# Mutating a nanobody against an ABC transporter substrate-binding protein

The nanobody covered a patch of short helices and adjoining loops on an ABC transporter substrate-binding protein from Gammaproteobacteria. This surface mixed small and hydrophobic side chains with a few charged ones.

Target: DAGQRLSTRFREGMRRLAERYRRDKPLKVFYQVWDRPLYTIGGRQVISDALRVCGAENLFGDLPQPAPQVSVEAVLARDPAVIVAGSHAQLELWRQWPALAATRRGQLYRIEDKNLERPSFAMLAATEKLCRSLAGAR

Starting nanobody: EVQLQESGGGLVQAGGSLRLSCAASGSISRYLLLGWYRQAPGKQREVVAVILRTGKELYVDSVKGRFTISRDNAKNTVYLQMNSLKPEDTAVYYCNVLSAANLSSPEWGKGTLVTVSS

Here is the predicted structure of the unmutated complex.
Amino acid sequence: DAGQRLSTRFREGMRRLAERYRRDKPLKVFYQVWDRPLYTIGGRQVISDALRVCGAENLFGDLPQPAPQVSVEAVLARDPAVIVAGSHAQLELWRQWPALAATRRGQLYRIEDKNLERPSFAMLAATEKLCRSLAGAR
Amino acid sequence: EVQLQESGGGLVQAGGSLRLSCAASGSISRYLLLGWYRQAPGKQREVVAVILRTGKELYVDSVKGRFTISRDNAKNTVYLQMNSLKPEDTAVYYCNVLSAANLSSPEWGKGTLVTVSS
Repeated sequence: DAGQRLSTRFREGMRRLAERYRRDKPLKVFYQVWDRPLYTIGGRQVISDALRVCGAENLFGDLPQPAPQVSVEAVLARDPAVIVAGSHAQLELWRQWPALAATRRGQLYRIEDKNLERPSFAMLAATEKLCRSLAGAR
Repeated sequence: EVQLQESGGGLVQAGGSLRLSCAASGSISRYLLLGWYRQAPGKQREVVAVILRTGKELYVDSVKGRFTISRDNAKNTVYLQMNSLKPEDTAVYYCNVLSAANLSSPEWGKGTLVTVSS
């Protein structure tokens, strides 16, 4: 069954990425969907699974909504190691906080890839790209 | 829902010091973040300092080394010690708190005016 073989290769690919990018301490990542208002992804969103595969965790993985609104203060309170957004303009807000871990370490990354939003063969490639983008972060 | 009341503002000469207090109507020990912001005439409100529940303190560059944020959980009060004041520190100072129950919006105080004369 071609469908089962494709699903098996997808799951095996994700497993190999998780092994390659495993971390003793998960990298705390704020995934910024929009800036005004400030939106992020919740724990059930498939991007959270991609982050986990890359040795990271969704900063707001405890929220059940797909795209919850959060405040700047909530992000500061959780002190992410990495902030990801779709544009450099969306990242500028965080530069005013030099003591924030992500800012201090220069770990503000522009990443936009719609293939992270649903499981597919394209998502495997997109997840690997995400993992490579995060690999140097601490 | 908490009520916040700032005090300690006033007129001070450049180089001087002031200590701002923010008294909360209830326990502050559970808030994720306590903060001080300021708004100068004709400008947008800007962050000054925050203290996290973990005790970590974050400051904007313009006040680092001069201002210290602190808290007294027993008195339900957050403080801002402001030293080496400059005229550009003139603003209305507001405190805020962030609850885990509402991650989208902090609660704000009414503000206290600080004027630093040259």

All structures and binding effects here came from calculation rather than experiment. Residues are numbered sequentially along each chain, not by an antibody scheme. Each step mutated the template, the best design up to that point.

## 1. Leu52→Ile

The binder's Leu52, in CDR2, rested against the target's helical Ala77. Isoleucine was predicted to bind better and entered the template. It touched the same alanine, so the gain may have come from a closer fit of its differently branched side chain.

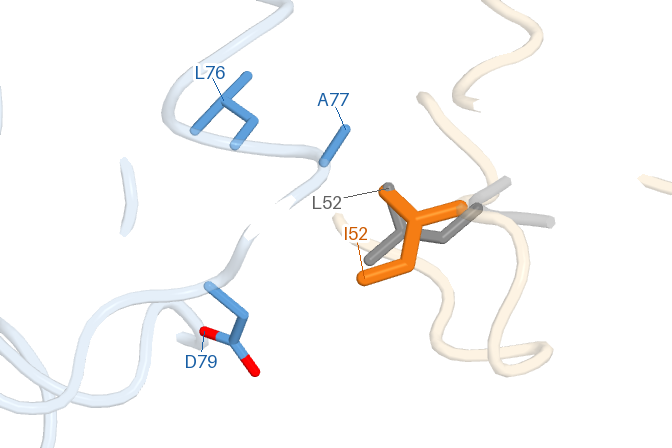
Leu52→Ile beside Leu76, Ala77 and Asp79, with the old side chain gray, the new one orange and target residues blue. In every panel, a dashed line is a polar contact in that particular model; only those that persist from model to model count as bonds in the text.

## 2. Ser104→Ile

Ser104, in the binder's CDR3, lay against Gln69 in a target loop. The mutation was predicted to make little difference, and the template kept serine. Isoleucine also met Gln69, its extra carbons finding no new partner.

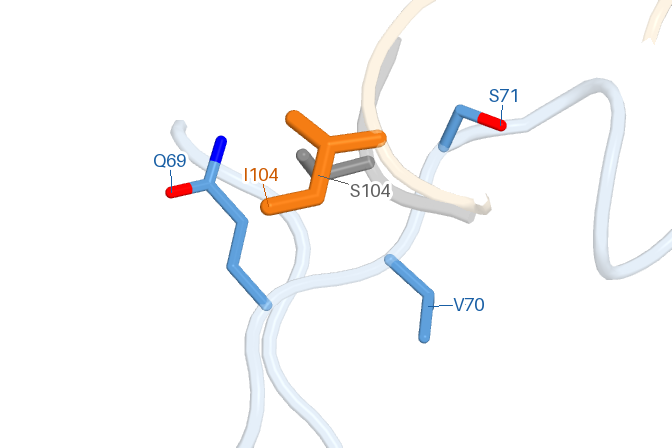
Ser104→Ile with target Gln69, Val70 and Ser71.

## 3. Leu33→Tyr

The binder's Leu33, in CDR1, nestled against Glu73, Leu76 and Ala77 of the target helix. Tyrosine was predicted to bind far worse and was dropped. It lost Ala77, and a new hydrogen bond from binder Asn96 to Glu73 did not compensate. The rigid ring probably fitted this space poorly.

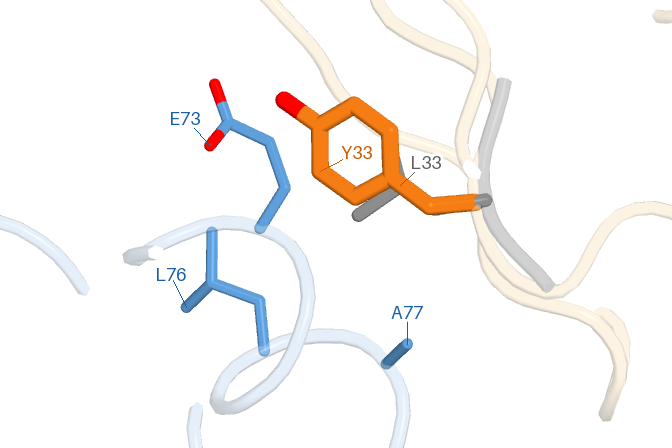
Leu33→Tyr with target Glu73, Leu76 and Ala77.

## 4. Pro106→Thr

Pro106, in the binder's CDR3, leaned on the target's Glu73. Threonine was expected to help and was carried forward. Its partner was still Glu73, so the contacts did not explain the gain; releasing proline's backbone constraint may have let the loop settle.

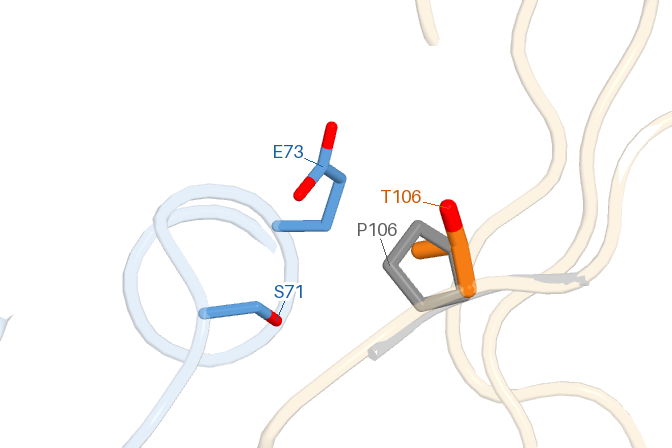
Pro106→Thr with target Ser71 and Glu73.

## 5. Ile52→Leu

In the updated template, the binder's Ile52 touched both Ala77 and Asp79 on the target. Restoring leucine was predicted to destabilize the complex, so isoleucine stayed. Leucine reached only Ala77, suggesting that branching near the backbone helped isoleucine span both residues.

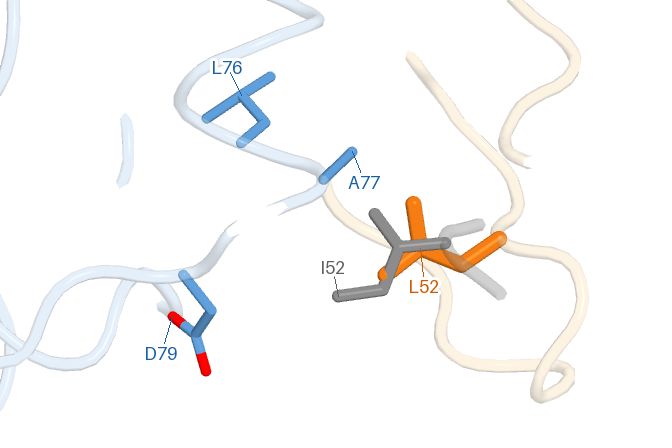
Ile52→Leu with target Leu76, Ala77 and Asp79.

## 6. Leu33→Ile

The binder's Leu33 still contacted the target's Glu73, Leu76 and Ala77. Its isomer was expected to hurt badly and was rejected. Isoleucine retained only Ala77. Elsewhere, binder Asp61 gained contact with target Pro98, but binder Lys56 lost its hydrogen bond to the backbone of target Ala99. With size and hydrophobicity nearly unchanged, shape was the likely problem.

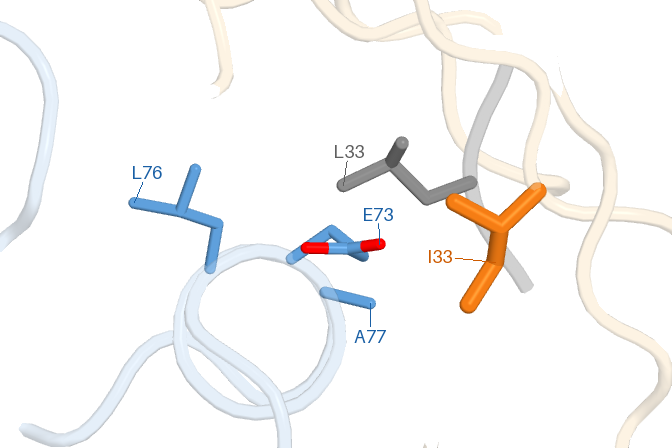
Leu33→Ile with target Glu73, Leu76 and Ala77.

## 7. Leu33→Lys

This mutation put a positive charge on the binder where leucine met the target's acidic Glu73 and nonpolar Leu76 and Ala77. It was predicted to be very harmful, and leucine remained. No reliable binding arrangement emerged, leaving no contacts to interpret. Plausibly, any attraction to Glu73 could not repay the loss of leucine's snug fit.

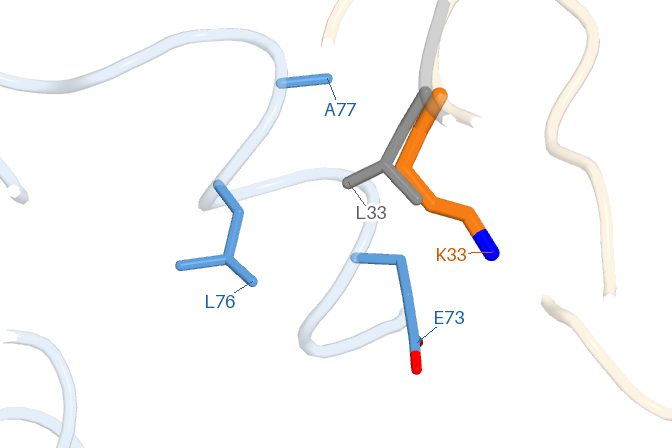
Leu33→Lys with target Glu73, Leu76 and Ala77.

## 8. Ser104→Ile

With Thr106 now in the template, the binder's Ser104 only grazed the target's Gln69, Val70 and Ser71. This time isoleucine was predicted to stabilize the complex, and it was adopted. It settled against all three, and binder Asp61 picked up target Pro98. Only position 106 had changed since step 2, so threonine may have repositioned the loop to suit a larger side chain.

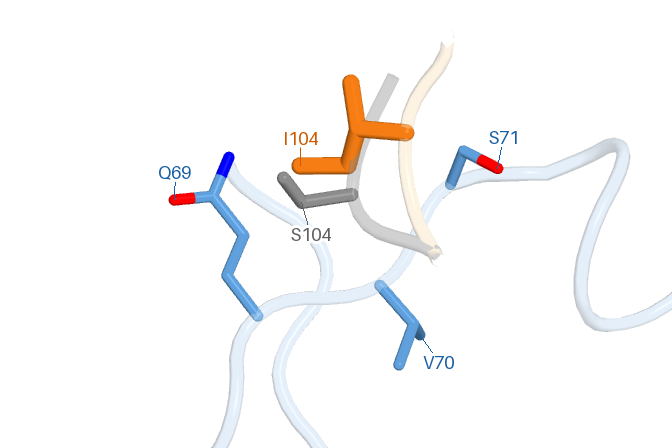
Ser104→Ile with target Gln69, Val70 and Ser71.

## 9. Tyr59→Lys

Tyr59, in the binder's CDR2, brushed the target's Gln96, Trp97 and Pro98. Lysine was predicted to be harmless but no help, so tyrosine stayed. Lysine was just as loosely engaged, and binder Lys64 slipped off Pro98. Neither side chain at position 59 seemed to contribute much.

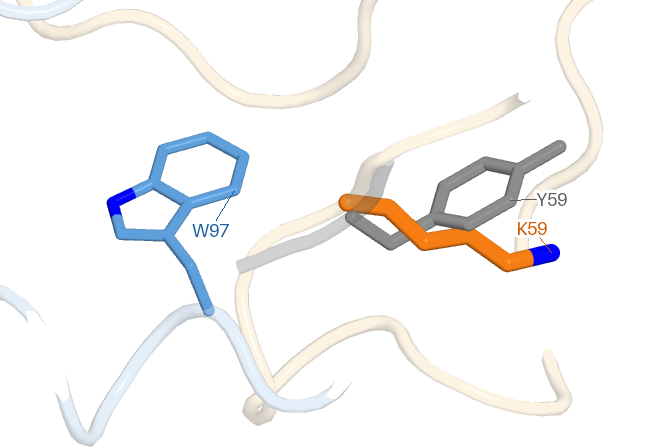
Tyr59→Lys with target Trp97.

## 10. Lys56→Tyr

The binder's Lys56, in CDR2, lay against the target's Asp79, formed a salt bridge with it and hydrogen-bonded to the Ala99 backbone, despite the like charge of target Arg104 nearby. The tyrosine variant was predicted to bind much worse and was discarded. Its placement on the target was uncertain. Tyrosine cannot form that salt bridge, and its loss probably outweighed any relief from repulsion.

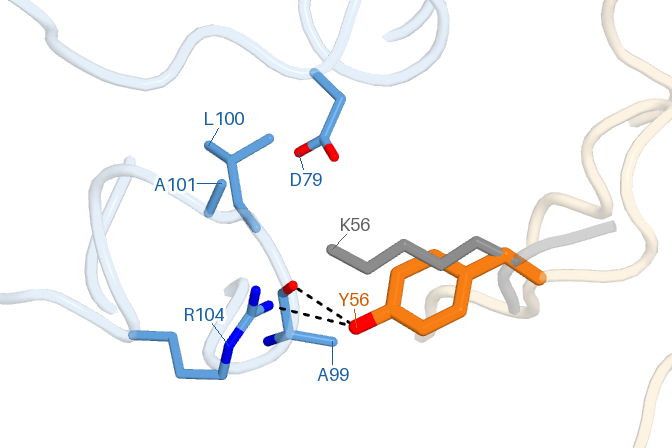
Lys56→Tyr with target Asp79, Ala99, Leu100, Ala101 and Arg104.

## 11. Ile52→Val

Valine is one carbon shorter than the binder's Ile52, which spanned the target's Ala77 and Asp79. The trim was expected to hurt and was not kept. Valine scarcely reached Ala77, and binder Leu58 lost target Leu76, although binder Leu32 and Gln44 gained contacts with target Ala77 and Arg36, respectively. Valine branches as isoleucine does, so length apparently mattered too.

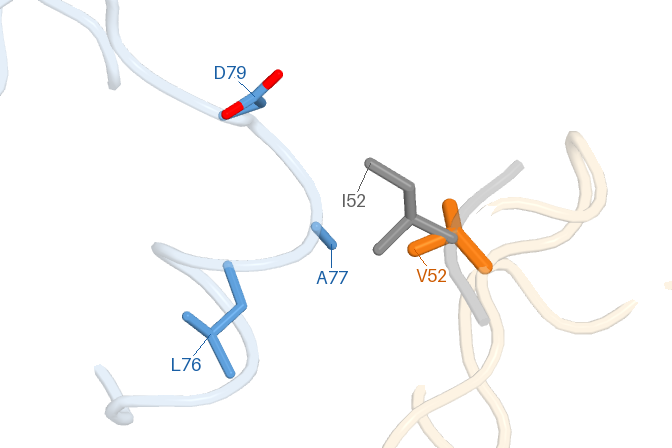
Ile52→Val with target Leu76, Ala77 and Asp79.

## 12. Leu58→Trp

Leu58, in the binder's CDR2, sat among the target's Leu76, Trp97, Ala99 and Leu100. Tryptophan was predicted to destabilize the complex severely, and the template was unchanged. The variant could not be placed with confidence. Its double ring was probably too bulky for a hydrophobic hollow that leucine already filled.

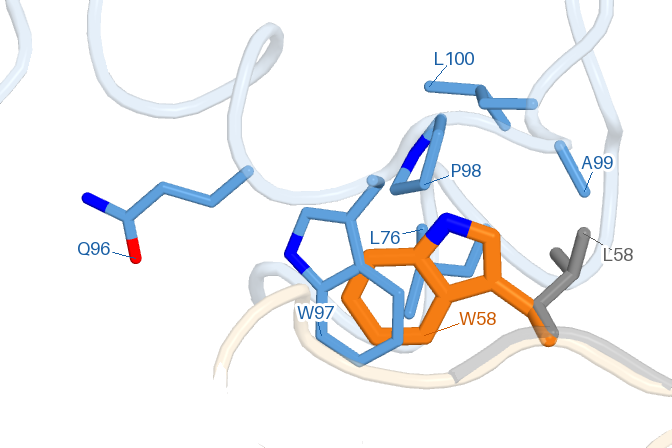
Leu58→Trp, with the variant laid onto the earlier design's pose, beside target Leu76, Trp97, Ala99 and Leu100.

## 13. Ile52→Leu

The binder's Ile52, touching the target's Ala77 and Asp79, was reverted again, now with Ile104 present. Leucine was once more predicted to bind worse and was set aside. It touched only Ala77. Binder Leu32 replaced Leu33 against that alanine, while binder Lys56 lost its bond to target Ala99 and binder Leu58 lost target Leu100. Isoleucine may therefore have helped seat its neighbors as well.

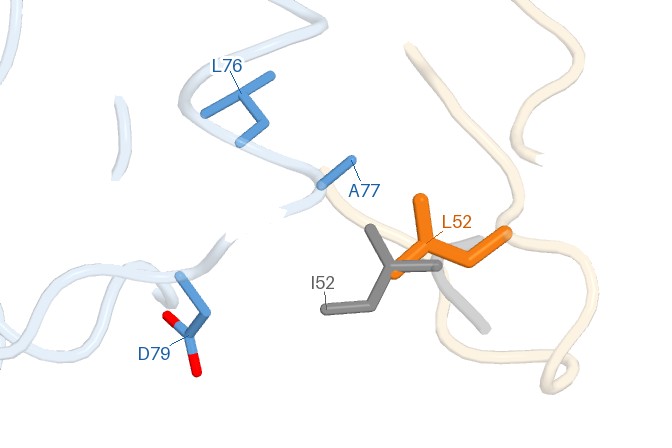
Ile52→Leu with target Leu76, Ala77 and Asp79.

## 14. Leu103→Lys

Leu103, in the binder's CDR3, rested on the target's Phe60, Leu63 and Val70, and its backbone hydrogen-bonded to Ser71. Lysine was predicted to leave binding about the same, and leucine was retained. The lysine made no lasting contact. Binder Ile104 left Gln69 and Val70 for Glu73, binder Val47 lost target Val72, and binder Asn102 gained a hydrogen bond to target Arg78. The loop may have found an alternative arrangement that offset the losses.

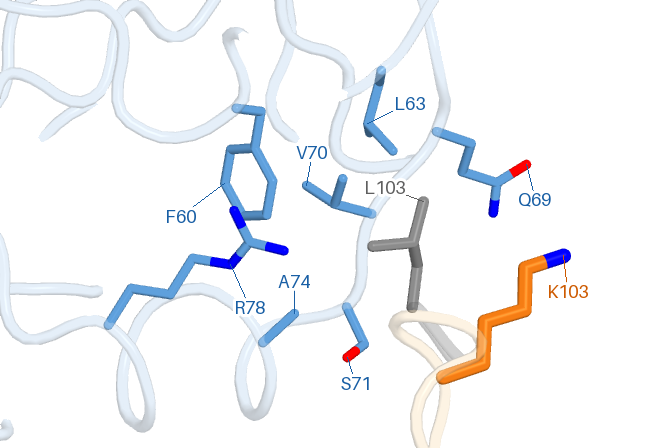
Leu103→Lys with target Phe60, Leu63, Val70 and Ser71.

## 15. Ile104→Asp

The binder's Ile104 lay along the target's Gln69, Val70 and Ser71. Aspartate was expected neither to help nor to hurt, so isoleucine stayed. It touched only Ser71 and brought a negative charge near Glu73. These contacts did not explain the tolerance, which cautioned against crediting step 8 to hydrophobic packing alone.

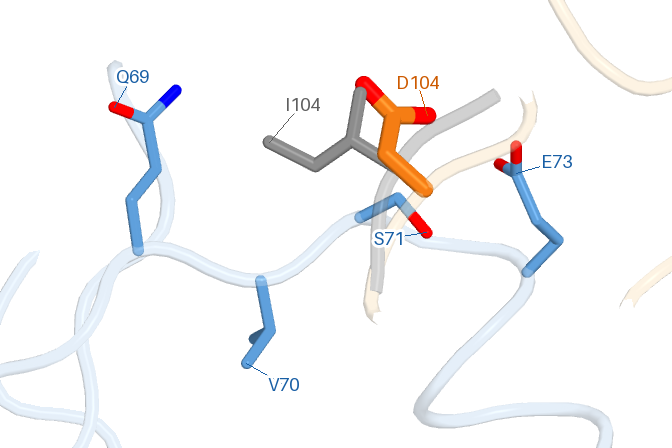
Ile104→Asp with target Gln69, Val70, Ser71 and Glu73.

## What this target wants from a binder

The best design carried Leu52→Ile + Ser104→Ile + Pro106→Thr. It was predicted to bind far better than the starting nanobody, with a confidently modelled interface.

Final nanobody: EVQLQESGGGLVQAGGSLRLSCAASGSISRYLLLGWYRQAPGKQREVVAVIIRTGKELYVDSVKGRFTISRDNAKNTVYLQMNSLKPEDTAVYYCNVLSAANLISTEWGKGTLVTVSS

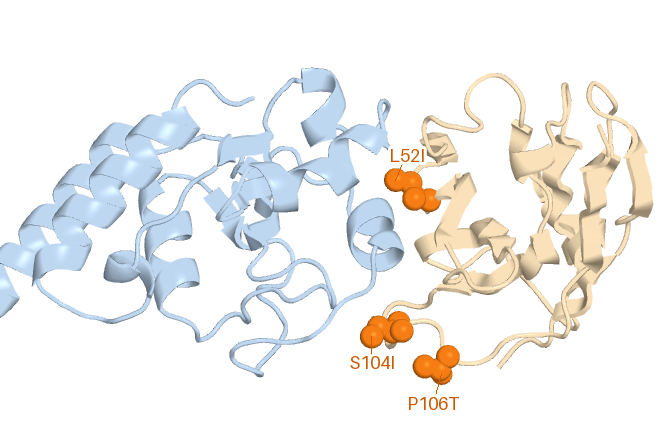
The final complex, with the target pale blue, the binder pale orange and side chains that differ from the start as orange spheres.

The predictions favored closely fitted aliphatic side chains against the target's Glu73–Ala77 helix and the hydrophobic patch by Trp97: leucine at binder position 33, isoleucine at 52 and leucine at 58. They also favored lysine at 56, paired with target Asp79. Binder Tyr37 hydrogen-bonded to Glu73, and Val47, Val50 and Leu98 added packing, but these went untested.

In CDR3, the predictions favored threonine over proline at 106 and, with that in place, isoleucine over serine at 104. Charged residues were tolerated at 103 and 104, as at 59 in CDR2, without predicted benefit. They argued against aromatic rings at 33, 56 or 58, lysine at 33, and seemingly conservative swaps among leucine, isoleucine and valine that disturb the fit of Leu33 or Ile52.